A binder at this site must satisfy exposed backbone at the starts of two helices, accommodate charges of both signs and cover scattered nonpolar side chains. The target is a bacterial dinitrogenase iron-molybdenum cofactor biosynthesis domain-containing protein, and the design is a 70-residue, four-helix minibinder. Nothing here is measured: all structures and effects on binding are computed predictions.

Target sequence: MKVAITSKGKTINAEIETRFSRCPFFVIVDTETGDSQAFENPGAPAKDAACMNTVKFLTDRGVKVVITGNVGHNAFVTIQDTPIRIYLGAKGTVRDALEDFEKRKLSRAKEPSVGFMEGLRKK

Starting binder: MTEAERRERRRLFRRHLRQLLRVMDAMDEPDGERIMRANLQNPDLRRMYRVYRRNGREMVRIAREMMRQQ

The two are predicted to dock like this:
């Protein structure tokens, strides 16, 4: 299966990027072959619909798993009805995050997180 | 309603939907509060944003369909 990791650079030794929607790169690993390839995220520079463009890019490439640091409400809602499962809490390098995923050390995102909405409502 | 009126309503809806998509992105961004407050001064956009809050899956589905038709 194809696993995408949010990354600050183009290799498995790059530091992970904790942001999802506007991460600069995805490193996509095929877990059956071990092959990896880095891609620039088309959502990163987007003026609007960054998250939707990011998710479309991933679904078009057959990604089934995303490994990242955190997701907000919009990212969760946007990915919810796609085949993609998101795992959170990635840290260190892309390689470290992939190892943590394979060892089942990362938590799957299962619900929208509370976002800016709570603060705006109280003001 | 005339064809011209229908075309104008579709144009306005698309414009507001693009602005909503920017607000939705801003929810997940560190400086997003400023962008959200500026855009949500528009009452039509505020109404669309409330619909998104109530049923985000449906709003995303509609936005995807609009993007596919471009």
């Amino acid at each position: 299966m194809k696993v995408a990791i949010t990354s600050k650079g183009k290799t498995i030794n790059a530091e992970i990027e904790t942001r999802f929607s506007r991460c600069p790169f995805f490193v996509i690993v095929d877990t059956e072959t071990g092959d990896s390839q880095a891609f620039e995220n088309p959502g990163a520079p987007a003026k609007d619909a960054a998250c939707m463009n990011t998710v479309k890019f991933l679904t078009d490439r057959g990604v089934k798993v995303v490994i990242t640091g955190n997701v907000g409400h919009n990212a969760f809602v946007t990915i919810q009805d796609t085949p993609i499962r998101i795992y959170l809490g990635a840290k260190g390098t892309v390689r470290d995050a992939l190892e943590d995923f394979e060892k089942r050390k990362l938590s799957r995102a299962k619900e929208p997180s509370v976002g800016f909405m709570e603060g705006l409502r109280k003001k | 309603m005339t064809e011209a009126e229908r075309r104008e309503r579709r144009r306005l809806f698309r414009r507001h939907l693009r602005q909503l998509l920017r607000v939705m992105d801003a929810m997940d961004e560190p400086d997003g509060e400023r962008i959200m407050r500026a855009n949500l001064q528009n009452p039509d956009l505020r109404r669309m944003y409330r619909v998104y809050r109530r049923n985000g899956r449906e709003m995303v589905r509609i936005a995807r369909e609009m993007m596919r038709q471009q």

Initially, binder Asp25 hydrogen-bonds to the backbone of target Ala49, Ala50 and Cys51, and binder Asp28 to that of target His73, Asn74 and Ala75. Each mutant is made from, and compared with, the template, meaning the best design so far. Mutations always refer to the binder.

## D28Y/E29M/E33Q/A63S

In the model, D28Y/E29M/E33Q/A63S seems to hurt binding badly. No reliable pose emerges. Tyrosine replaces the backbone-binding carboxylate of binder Asp28, and methionine cannot keep binder Glu29's salt bridge to target Arg22. Both losses are plausible causes, though neither is isolated.

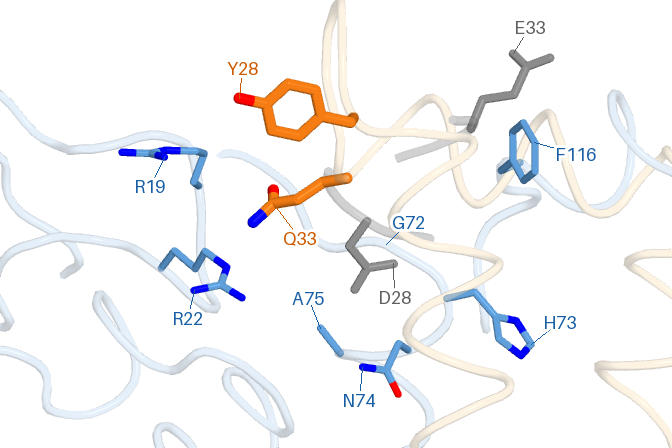
D28Y and E33Q overlaid on the template's pose, with old side chains gray, new ones orange and target residues, including His73, Asn74 and Phe116, blue. Only one of the repeated predictions is pictured each time, with dashes for its possible hydrogen bonds; the text follows the consensus of the predictions, so the two can differ.

## R37Y/Y52R

In terms of predicted binding, R37Y/Y52R is a large step backward. Binder Tyr52 normally rests against target His73 and hydrogen-bonds to target Asn74, while binder Arg37 only grazes the target. Replacing the ring with a positive charge may be the costlier change.

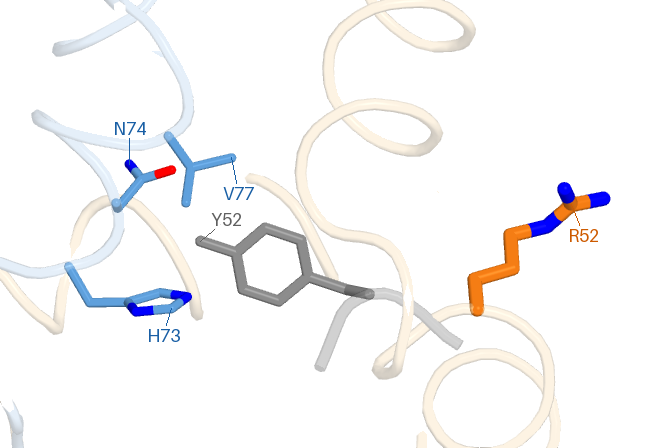
Y52R overlaid on the template's pose, beside target His73, Asn74 and Val77.

## R18L/R64K

Due to R18L/R64K, the modelled interaction is severely undermined. In the template, binder Arg64 lies against target Met52 and hydrogen-bonds to the backbone of target Thr78. Lysine keeps the charge but may lack the reach; R18L also removes a positive charge near target Asp48.

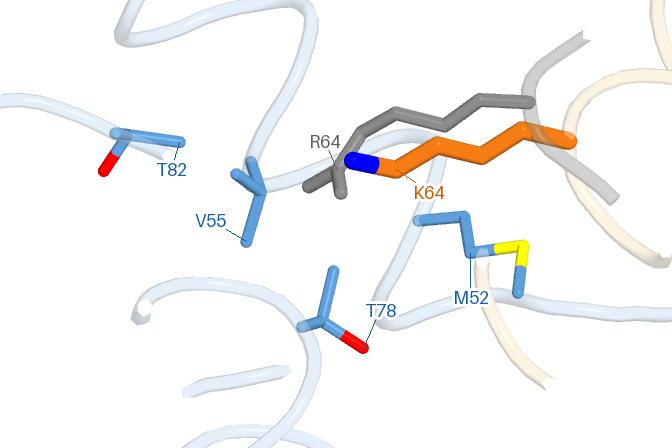
R64K with target Met52 and Thr78.

## M27L/D28E

M27L/D28E looks very harmful to predicted binding. Binder Met27 ordinarily touches target His73, right where binder Asp28 engages the backbone. Glutamate's extra methylene could misplace the carboxylate, although the branched leucine may also contribute.

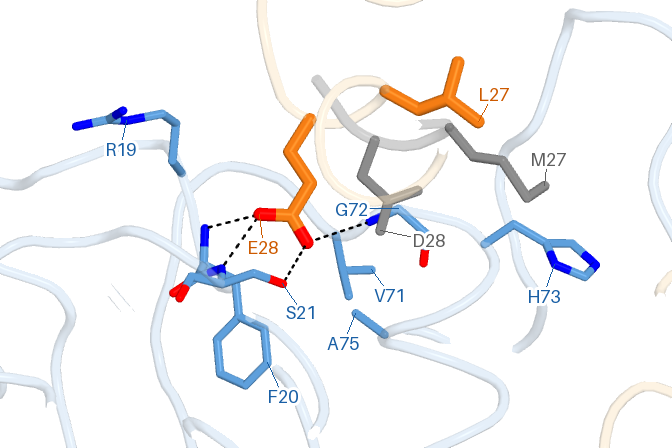
D28E and M27L with target Gly72, His73 and Ala75.

## L21R/R37V

For computed binding, L21R/R37V falls far behind the template. Binder Leu21 covers target Ala49, a small nonpolar surface probably ill suited to charged arginine. Binder Arg37 only brushes target Leu120, but its replacement cannot be ruled out as a cause.

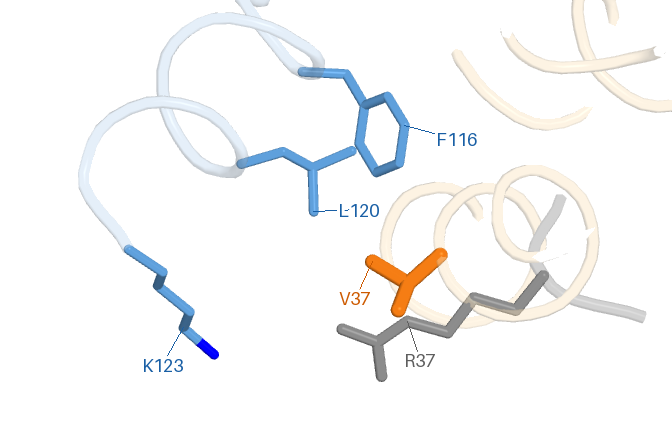
R37V with target Phe116, Leu120 and Lys123.

## M27I/Y52L

With M27I/Y52L, the predicted interaction is greatly weakened. Both original residues contact target His73. Leucine cannot supply tyrosine's hydrogen bond to target Asn74, and isoleucine is stiffer than methionine, so hydrophobicity alone may be insufficient here.

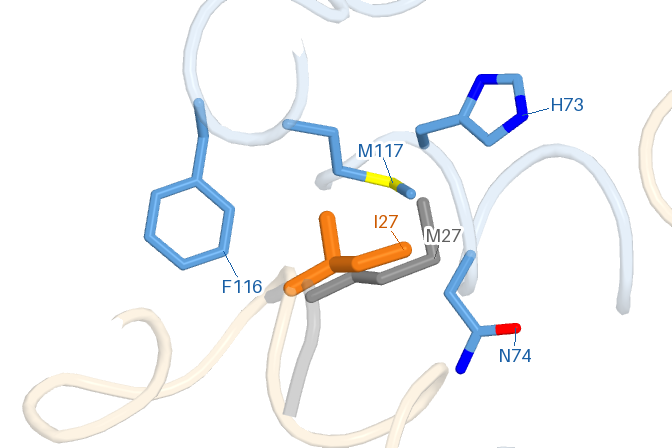
M27I with target His73, Asn74 and Phe116.

## N39Y/G56E

N39Y/G56E seems to help binding in the model. Binder Gly56 scarcely reaches target Val77, whereas glutamate lies against target Val77 and His73 and hydrogen-bonds to the histidine. Binder position 39 has no lasting contact before or after, so G56E is the likelier contributor, though it is not tested alone. Elsewhere, binder Arg18 gains packing against target Asp48, while binder Tyr52 loses its contacts. Both mutations enter the template.

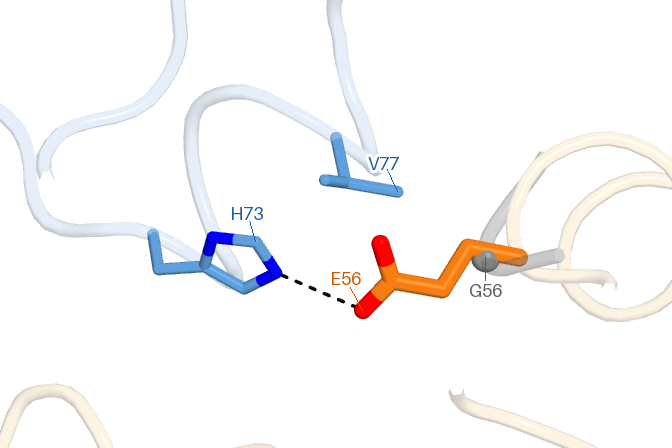
G56E with target His73 and Val77.

## L17R/E56P

In terms of expected binding, L17R/E56P is a step backward. Proline still touches target Val77 but gives up target His73, and binder position 17 stays off the interface. The lost hydrogen bond may explain the decline, even though binder Tyr52 regains its bond to target Asn74.

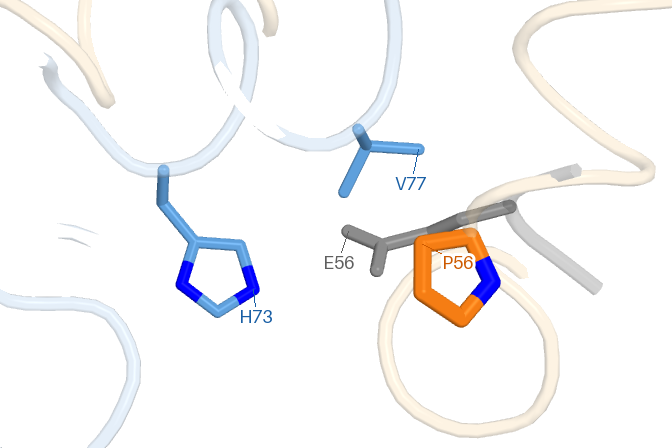
E56P with target His73 and Val77.

## R18F/M36Y/R57D/M67V

Due to R18F/M36Y/R57D/M67V, the computed interaction is badly undermined. The template's Arg18 and Arg57 form salt bridges with target Asp48 and Asp81, respectively. Removing both and placing an acid near the latter probably spoils the charge match. Two contacting methionines also change, and the mutant's placement is too uncertain to separate these effects.

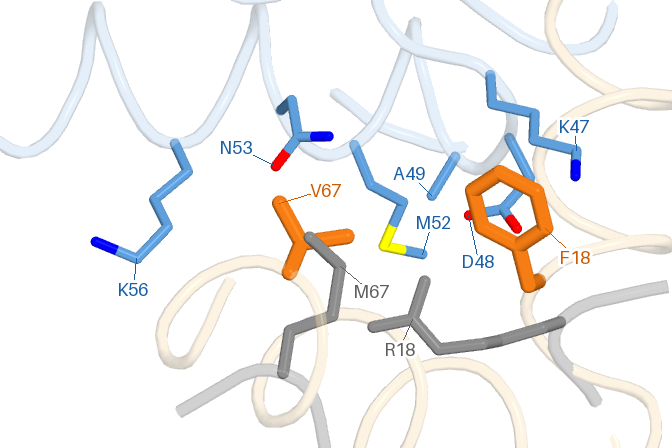
M67V and R18F overlaid on the template's pose, near target Asp48, Ala49 and Met52.

## R57V/A63E

R57V/A63E appears to hurt predicted binding severely. Valine cannot replace binder Arg57's salt bridge to target Asp81, and glutamate brings charge where binder Ala63 lightly touches nonpolar target Met52. Either could be responsible.

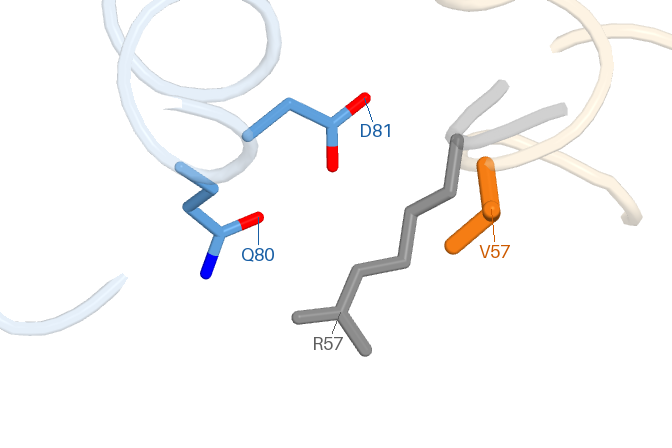
R57V with target Gln80 and Asp81.

## R22E/D25E/E33K/R53F

For modelled binding, R22E/D25E/E33K/R53F is a major setback. The template's Arg22 and Arg53 sit near like charges, target Arg22 and Arg121, but also provide packing. Any relief from repulsion is apparently outweighed, perhaps because lengthening binder Asp25 disrupts its hydrogen bonds to the target backbone.

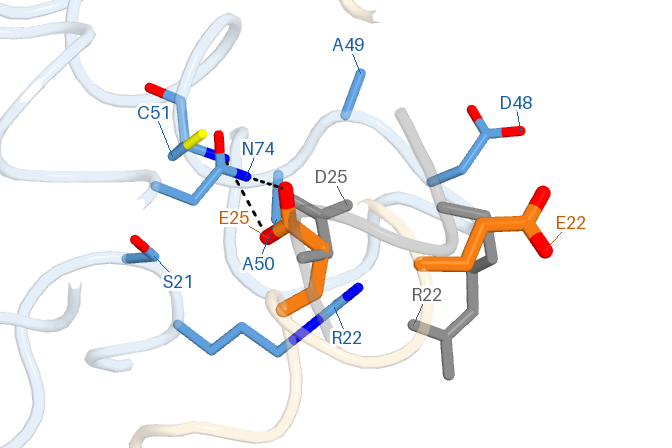
D25E and R22E with target Arg22, Asp48, Ala49, Ala50 and Cys51.

## R9A/L20M/P30A/E56D

Due to R9A/L20M/P30A/E56D, the predicted interaction is reinforced. Binder Asp56 keeps the hydrogen bond to target His73 and the contact with target Val77, but no longer packs against the histidine. Binder Tyr52 resumes that role and its bond to target Asn74, suggesting that the shorter acid leaves it room. Some contacts lapse, including binder Met24's backbone hydrogen bond to target Asn74.

The other three mutated positions make no persistent target contact but could influence the fold, so the credit remains shared. All four mutations carry forward.

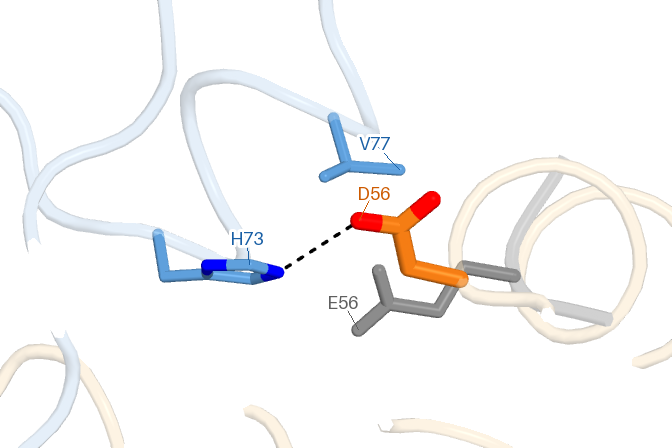
E56D with target His73 and Val77.

## R53H/R61K

In the model, R53H/R61K seems to damage binding heavily. The template's Arg53 hydrogen-bonds to the backbone of target Leu120 and Arg121, and its Arg61 pairs with target Asp81. The shorter replacements may not reproduce arginine's reach and bonding geometry.

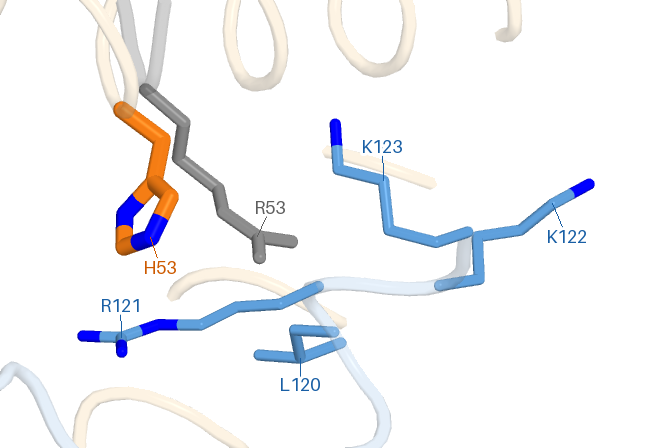
R53H overlaid on the template's pose, beside target Leu120 and Arg121.

## M36S/R53K

In predicted binding, M36S/R53K is a steep drop from the template. Serine is probably too small and polar to cover target Phe116 as binder Met36 does. Lysine preserves binder Arg53's charge, but perhaps not its bonds to the target backbone.

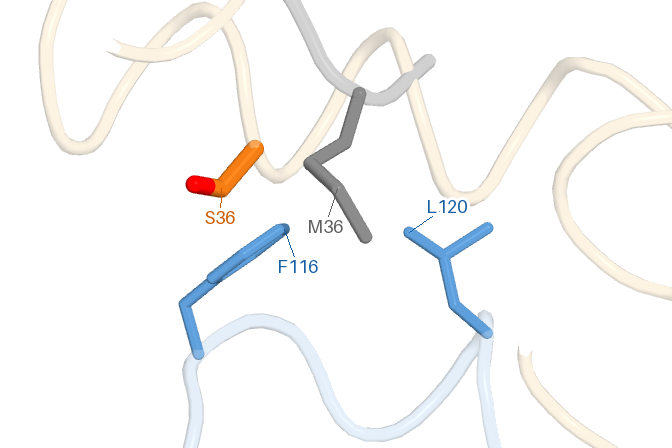
M36S overlaid on the template's pose, beside target Phe116 and Leu120.

## M27S/Y52N

With M27S/Y52N, the modelled interaction is sharply weakened. Binder Met27 and Tyr52 together cover target His73 and Asn74 in the template. Smaller polar residues would likely leave that surface exposed, although there is no dependable pose to confirm it.

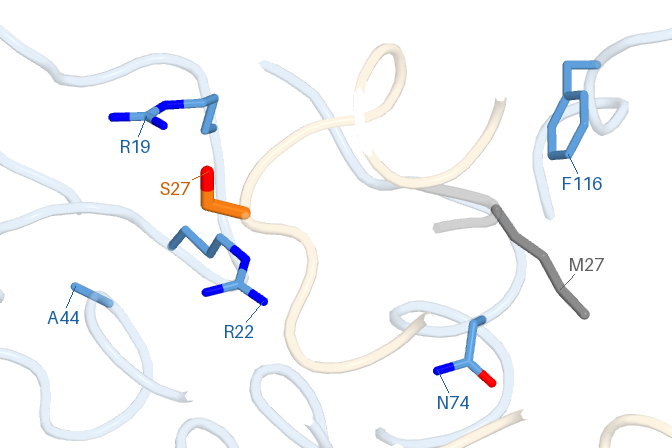
M27S overlaid on the template's pose, near target Asn74 and Phe116.

## D25Q/A26L/D56E/R61N

D25Q/A26L/D56E/R61N looks highly damaging to computed binding. It neutralizes binder Asp25 and Arg61, the salt-bridge partners of target Arg22 and Asp81, and adds bulk near target Phe116. Glutamate at binder position 56 is tolerated in an earlier template, which points toward the other mutations.

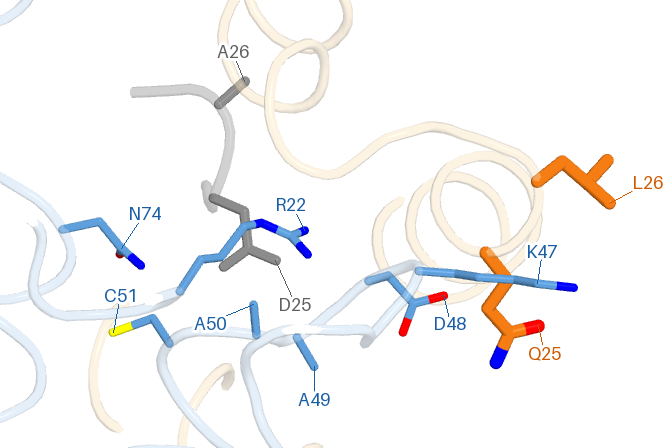
D25Q and A26L overlaid on the template's pose, near target Arg22, Ala49 and Ala50.

## A30E/Y39D/D44E/D56A

In terms of expected binding, A30E/Y39D/D44E/D56A is a long step backward. Alanine cannot keep binder Asp56's hydrogen bond to target His73. The other positions lack stable target contacts, and the starting design docks with glycine at position 56, so contacts alone do not explain a drop this large.

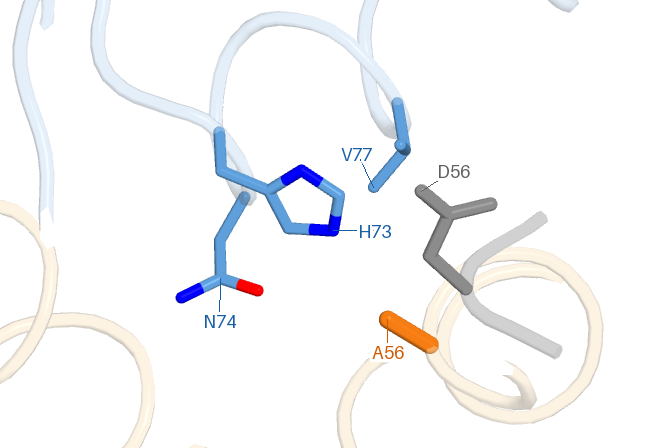
D56A with target His73, Asn74 and Val77.

## D56P/M67T

Due to D56P/M67T, the predicted interaction is undermined. Proline again retains target Val77 while forfeiting the bond to target His73. Binder Thr67 still touches target Met52 but, unlike methionine, misses target Ala49. Both losses may matter, and the template stays unchanged.

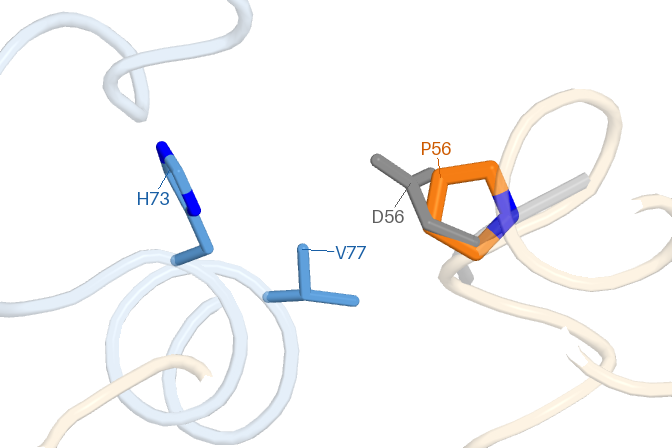
D56P with target His73 and Val77.

## What the target wants

The best design is R9A/L20M/P30A/N39Y/G56D relative to the start. It is predicted to bind far better, with a confidently modelled interface.

Final binder: MTEAERREARRLFRRHLRQMLRVMDAMDEADGERIMRAYLQNPDLRRMYRVYRRNDREMVRIAREMMRQQ

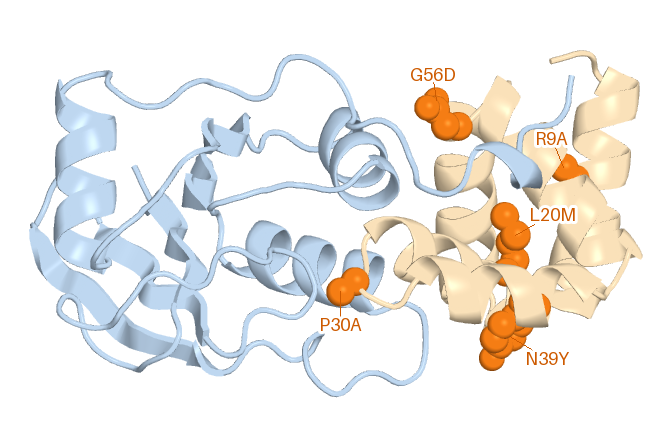
The final complex, with the target pale blue, the binder pale orange and side chains that differ from the start as orange spheres.

Because every mutant combines mutations, preferences at single positions are inferences. The predictions favor aspartates at binder positions 25 and 28, against the backbone at the two target helix starts. They also favor an acid at binder position 56 to hydrogen-bond with target His73, with aspartate fitting alongside binder Tyr52.

Around this polar center, the favored binder has arginines at 18, 57 and 61 for target Asp48 and Asp81, arginines at 53 and 64 for target backbone, and Glu29 for target Arg22. Binder Leu21, Val60, Ala63 and Met67 give nonpolar cover around target Ala49 and Met52, while binder Met27 and Met36 meet target Asn74 and Phe116, respectively.

The predictions argue against proline at binder position 56, charges facing the nonpolar patch, and shrinking the contacting methionines or Tyr52. Even conservative swaps warrant caution: glutamate at binder position 25 or 28, and lysine for an interface arginine, appear only in mutants predicted to bind far worse.